# Nanobody variants against a UPF0175 family protein

The target is a UPF0175 family protein from a candidate division KSB1 bacterium.

Target sequence: MIQPQPTHANTEIDALVRTGLYQNHDEVISDALRNLLLNNKALRLELAIELFRADEVSLGRAAEIAGIDRWEFQDILHQRHIPIIIEAESAEAMDRDIARFFSKEQ

Starting nanobody, numbered sequentially along the chain: QVQLVESGGALVQPGGSLRLSCAASGFSVMLTDVRWYRQAPGKEREWVAGMGPLDDSTSYEDSVKGRFTISRDDARNTVYLQMNSLKPEDTAVYYCNVDVKGNYWGQGTQVTVSS

The two are predicted to dock like this:
Amino acid sequence: MIQPQPTHANTEIDALVRTGLYQNHDEVISDALRNLLLNNKALRLELAIELFRADEVSLGRAAEIAGIDRWEFQDILHQRHIPIIIEAESAEAMDRDIARFFSKEQ
Amino acid sequence: QVQLVESGGALVQPGGSLRLSCAASGFSVMLTDVRWYRQAPGKEREWVAGMGPLDDSTSYEDSVKGRFTISRDDARNTVYLQMNSLKPEDTAVYYCNVDVKGNYWGQGTQVTVSS
């Protein structure tokens, strides 16, 4: 008996690697994640919002991840009261825009 | 930090094949619109091929359609451009390009097709 202590899914991932269809665990996980996101539009949106909120991607990039146009993505951020911060050279203009944006929402 | 490193460029005869690689770090190629561009001497940089996130779509410039194939290996975070039936007009420096928090380009890899 092998004595594994990783996640509950490790037995299945190990077996998939043994089939030769995948070279390693990372390939299985990458393929699983890709298929999960391809088949779950709501989860894809939630991922995009979190990456944007955490400042890991630009607004345009987040919209691409979500699979929707940029303006639709901005509307969703607006509805969820998530601030949109643009580059530092326009910080004063951005501050005014953010303030007006949140004022209209309240 | 976002980085892109192209490789695989070489001197080949007309009709030959090459595979270019773009090794990426600092972001996930699976979740990125990744593009190949090329720049021939004395010409402006032109779009060649693109692949949207999650294999949503691939697209190609007309002159390379049917000859070039973009693909990606998500586990290695690498994008490829398979170039077949190469012609002298394909001679250029090839770049990969992404937009994560701003546009990023690799340093380019030289492809030369000469009879």

All structures and outcomes here are model predictions, and none has been measured.

## T32N and P53K

The predicted effect of T32N and P53K on binding, judged against the starting design, is a large reduction. In that design, our first reference, T32 in CDR1 rests against target R61, and P53 in CDR2 against target E64. The variant has no reliable pose. Losing proline's rigidity may unsettle CDR2, but either change could be responsible.

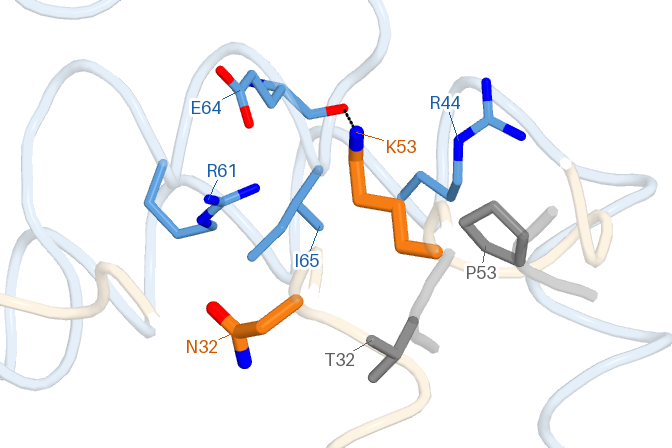
P53K and T32N near target R44, R61, E64 and I65, with old side chains gray, new ones orange and target residues blue. Each close-up shows one of several predicted models, with close polar atoms joined by dashes; only those that persist from model to model count as bonds in the text.

## D33Q, D55E and V100L

Predicted binding after D33Q, D55E and V100L is stronger. Q33 removes a negative charge beside target E64, plausibly easing repulsion. The binder's D55 had no steady contact, whereas the longer E55 reaches target L38. In CDR3, L100 keeps the backbone pairing with target S58 and adds further hydrogen bonding to it. The pose shifts, and binder D99 gains packing and a salt bridge with target R61. The changes share the credit, and this variant becomes the reference.

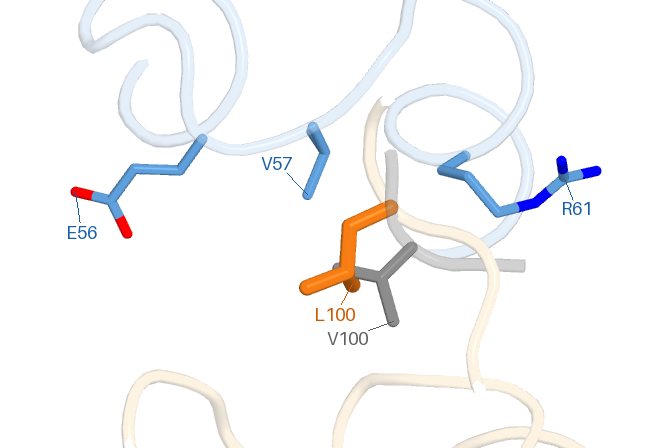
V100L with target E56, V57 and R61.

## M30W and L100H

The M30W and L100H changes compromise predicted affinity. W30 extends methionine's contacts with target L33 and R34 to L37, while H100 keeps the S58 backbone pairing and hydrogen-bonds to target R61. However, the pose moves: binder L31 leaves target L47, and binder D99 stops packing against R61. The new contacts apparently do not repay these losses, and the reference stays.

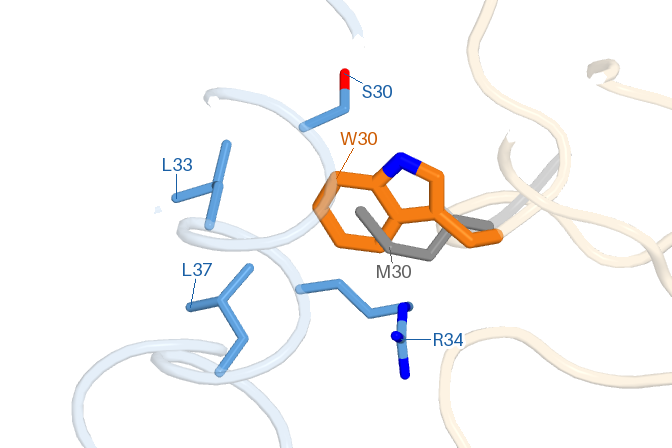
M30W beside target L33, R34 and L37, with the old binder laid onto the new pose.

## M30Y, L54F and L100G

The computed effect of M30Y, L54F and L100G on binding is a large reduction, with no dependable pose. In the reference, L54 in CDR2 sits among target R34, L37, L38 and R44, next to the patch M30 covers. Aromatic rings may crowd this helical surface, while glycine may loosen the CDR3 backbone that pairs with target S58.

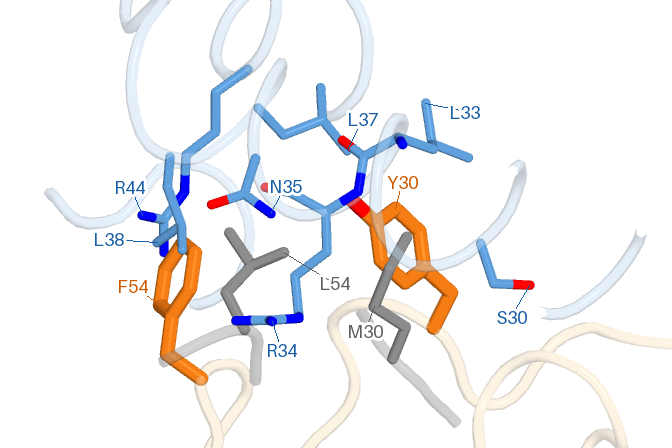
L54F and M30Y near target L33, R34, L37 and L38, with the variant laid onto the earlier pose.

## D56G and S57I

Binding after D56G and S57I is predicted to be stronger. Neither CDR2 position steadily touches the target, before or after. Elsewhere, binder D99 loses its packing on target R61 and binder R35 approaches that like charge, so the contacts do not explain the gain. An effect on loop shape is possible. Both changes enter the reference.

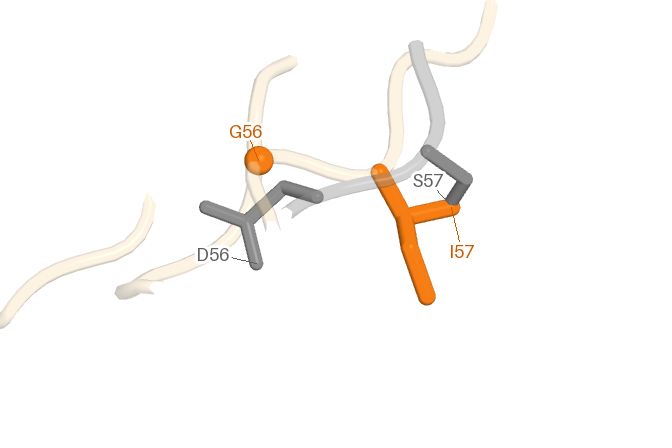
D56G and S57I, with no target residue close enough to draw.

## L54F and E55D

The L54F and E55D changes lower modelled affinity. F54 keeps target L37, L38 and R44, but trades R34 for I65. The shorter D55 still touches target L38, yet loses the salt bridge that E55 makes with target R44 in the reference. A new bridge from binder D74 to target R34 seems insufficient compensation, and neither change is kept.

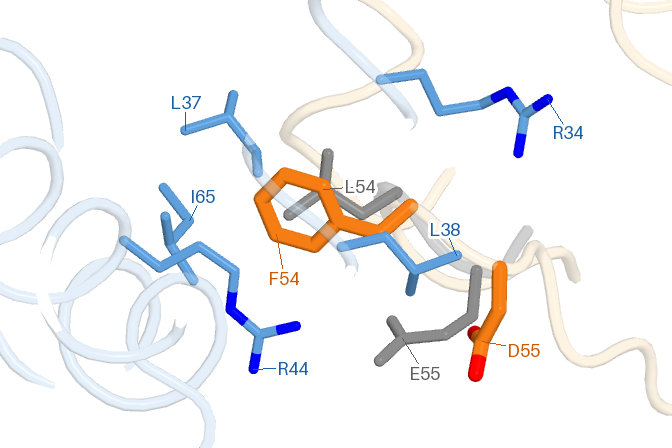
L54F and E55D among target R34, L37, L38, R44 and I65.

## L31T and K101L

Against the reference, the predicted effect of L31T and K101L is a large loss of binding. Binder L31 normally meets target L47, while K101 in CDR3 lies along target D55, E56 and V57 and forms a salt bridge with that aspartate. The variant cannot be placed with confidence. Threonine offers less nonpolar surface and leucine cannot form the bridge, so both may contribute.

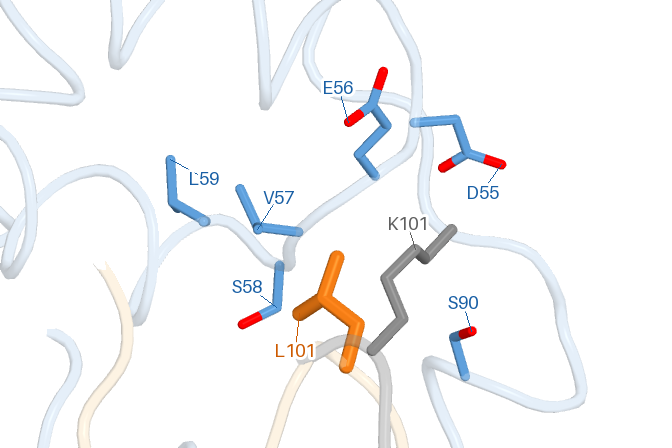
K101L beside target D55, E56 and V57, with the variant laid onto the earlier pose.

## M30A, L54F and K101R

Computed binding after M30A, L54F and K101R is much weaker, and no convincing pose emerges. Alanine removes most of the side chain that covers target L33 and R34, and phenylalanine adds bulk near target L37 and L38. Arginine preserves the charge facing target D55, but these companions prevent a fair test of it.

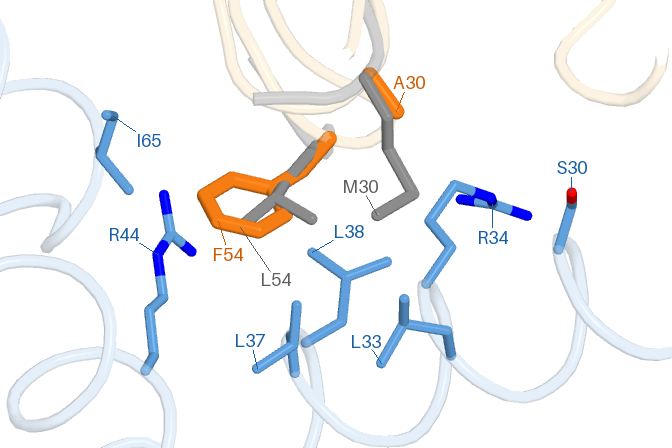
L54F and M30A near target L33, R34, L37 and L38, with the variant laid onto the earlier pose.

## L54E and L100I

The L54E and L100I changes severely compromise predicted affinity, leaving the pose unresolved. Glutamate might seem suited to target R34 and R44, but it also brings a charge against target L37 and L38. Isoleucine branches close to the backbone and could disturb the pairing with target S58.

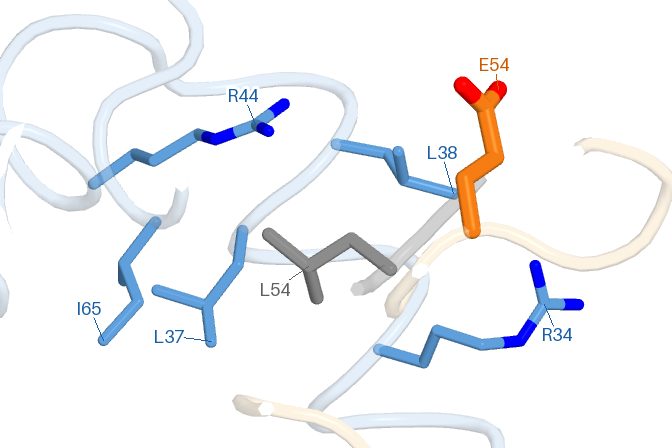
L54E among target R34, L37, L38 and R44, with the variant laid onto the earlier pose.

## L31Y and L100I

The modelled effect of L31Y and L100I on binding is a large reduction, again without a trustworthy pose. Tyrosine puts a bulky, polar-tipped ring where leucine met target L47. Suspicion also falls on L100I, which this variant shares with the previous one. Branching alone is an incomplete explanation, since the starting valine also branches there and pairs with target S58.

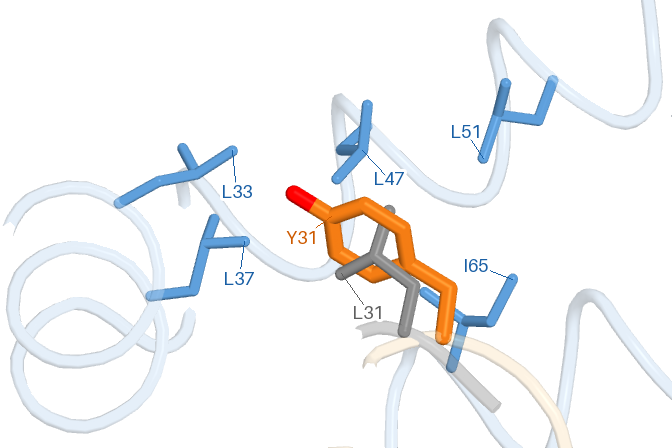
L31Y near target L37, L47, L51 and I65.

## L31I, E55Y and D99Y

Predicted binding after L31I, E55Y and D99Y is much weaker, with no reliable placement. I31 reshapes the side chain facing target L47. The tyrosines remove the binder's salt-bridge partner for target R44 and the acid that grazes target R61. Replacing acids with large neutral rings probably suits these arginines poorly.

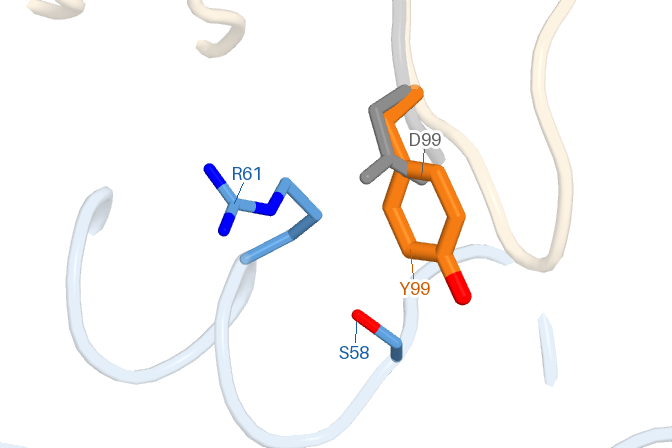
D99Y near target S58 and R61, with the variant laid onto the earlier pose.

## M30E, L54Q and L100Y

The M30E, L54Q and L100Y changes sharply reduce computed affinity, and the pose is uncertain. E30 and Q54 bring polar groups to target L33, L37 and L38, where the reference supplies nonpolar side chains. That mismatch is a plausible cause, though the larger Y100 could also disturb the pairing with target S58.

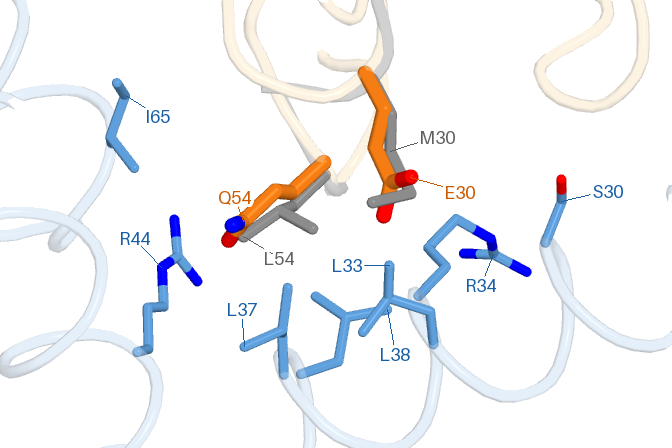
L54Q and M30E near target L33, R34, L37 and L38, with the variant laid onto the earlier pose.

## L31Y, L54F and D99E

The predicted effect of L31Y, L54F and D99E on binding is a reduction. Y31 moves from target L47 to L51 and I65, and F54 again exchanges target R34 for I65. E99, like aspartate, only brushes target R61. Both rings find nonpolar partners, but perhaps fit less well than the leucines. Since a pose survives with Y31, L100I looks more suspect in their earlier pairing.

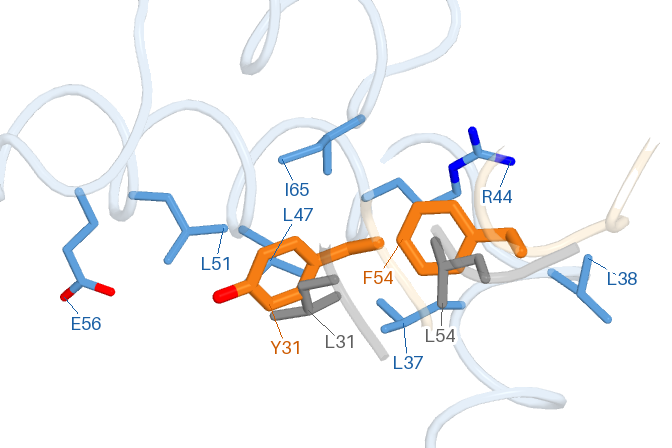
L54F and L31Y near target L37, L38, L47, L51 and I65.

## T32S and G52E

Binding after T32S and G52E is computed to be stronger. Position 32 has no steady contact with either side chain, and E52 in CDR2 introduces a negative charge near target E64, which would ordinarily be unfavorable. Binder D99 does regain its packing on target R61. Any benefit seems indirect, as the changed residues' own contacts do not account for it. This variant becomes the reference.

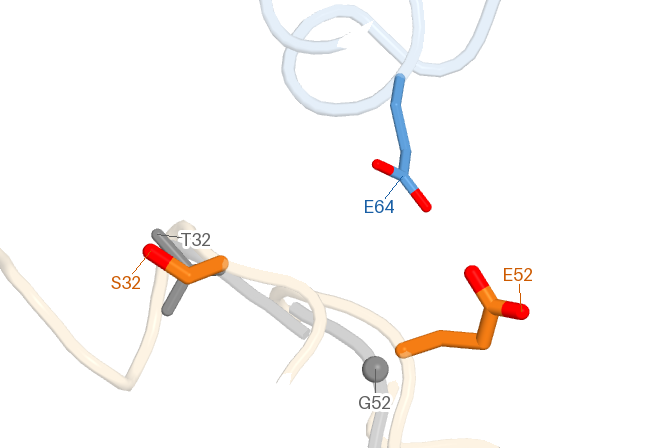
G52E and T32S, with target E64.

## M30L, G102Q and N103Q

The M30L, G102Q and N103Q changes greatly compromise predicted affinity. L30 keeps target R34 but loses L33, which the longer, flexible methionine reaches. In CDR3, Q102 and Q103 only skim target E89 and R96, respectively, from positions that had no steady contact. Lost packing and the loss of glycine's backbone freedom may both matter.

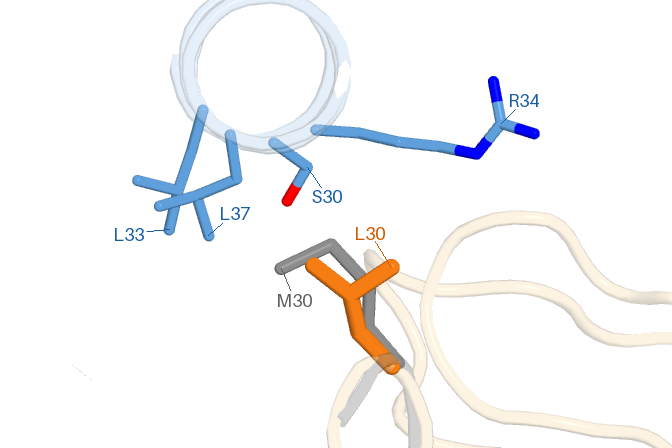
M30L beside target S30, L33, R34 and L37.

## L31W and E55D

Judged against the reference, the modelled effect of L31W and E55D on binding is a reduction. W31 keeps leucine's contacts with target L47 and I65 and adds L51. The binder's D55, however, scarcely reaches target L38, and loses both the salt bridge to target R44 and a backbone hydrogen bond to target R34. As before, shortening this acid looks costly, although tryptophan's share is unknown.

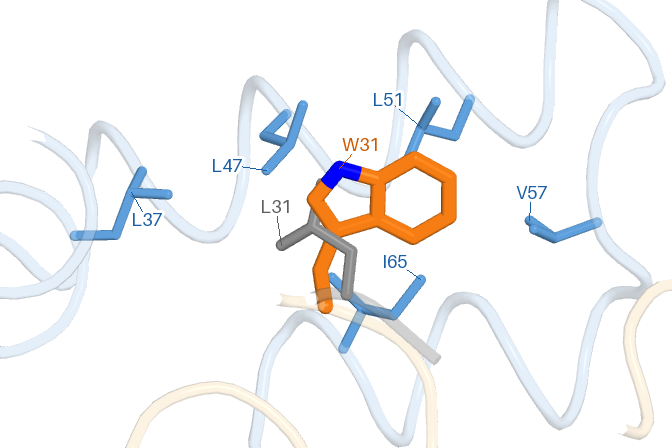
L31W among target L47, L51 and I65.

## L54F and G102L

Predicted binding after L54F and G102L is much weaker. F54 keeps target L37 and R44 and reaches I65, but gives up L38 and both the packing and backbone hydrogen bond with R34. Binder L31 loses I65, suggesting that the ring displaces it. L102 makes no steady contact, though replacing glycine may strain CDR3.

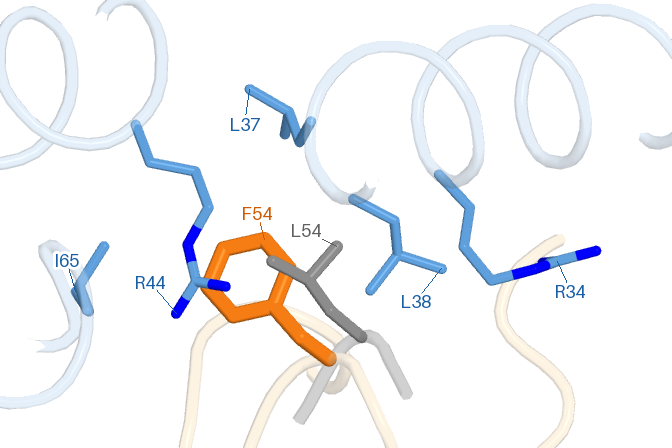
L54F among target R34, L37, L38, R44 and I65.

## What the predictions favor

The best design carries T32S, D33Q, G52E, D55E, D56G, S57I and V100L. Its predicted binding is much stronger than that of the starting nanobody, with moderate confidence in the interface.

Final sequence: QVQLVESGGALVQPGGSLRLSCAASGFSVMLSQVRWYRQAPGKEREWVAGMEPLEGITSYEDSVKGRFTISRDDARNTVYLQMNSLKPEDTAVYYCNVDLKGNYWGQGTQVTVSS

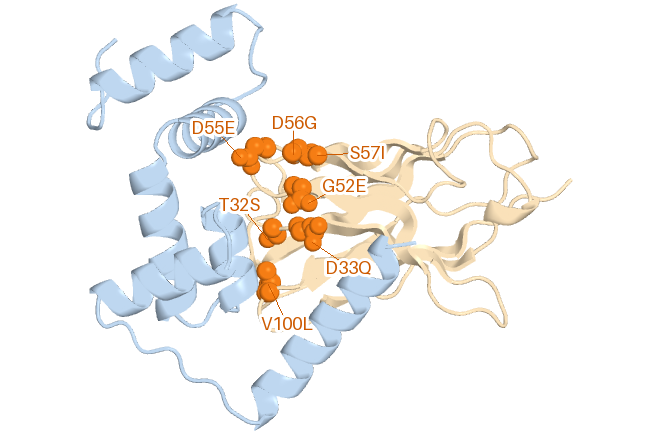
The final complex, with the target pale blue, the binder pale orange and side chains that differ from the start as orange spheres.

Every variant combines changes, so preferences at single positions remain inferences. On the target's helices, the predictions favor medium-sized nonpolar side chains: binder M30 against L33 and R34, L31 against L47 and I65, and L54 among R34, L37, L38 and R44. Binder P53, resting on target E64, is also worth retaining.

Around this patch, they favor complementary charges with enough reach: binder E55 for target R44, D99 for target R61, and K101 for target D55. Position 100 needs to preserve the backbone pairing with target S58, and leucine is the best-supported choice.

The predictions argue against aromatic or polar replacements at binder positions 30, 31 and 54, especially the repeatedly tried L54F. They also discourage shortening E55, introducing isoleucine at 100 and replacing G102. Larger side chains often touch more of this target without improving predicted binding, so keeping the existing fit comes first.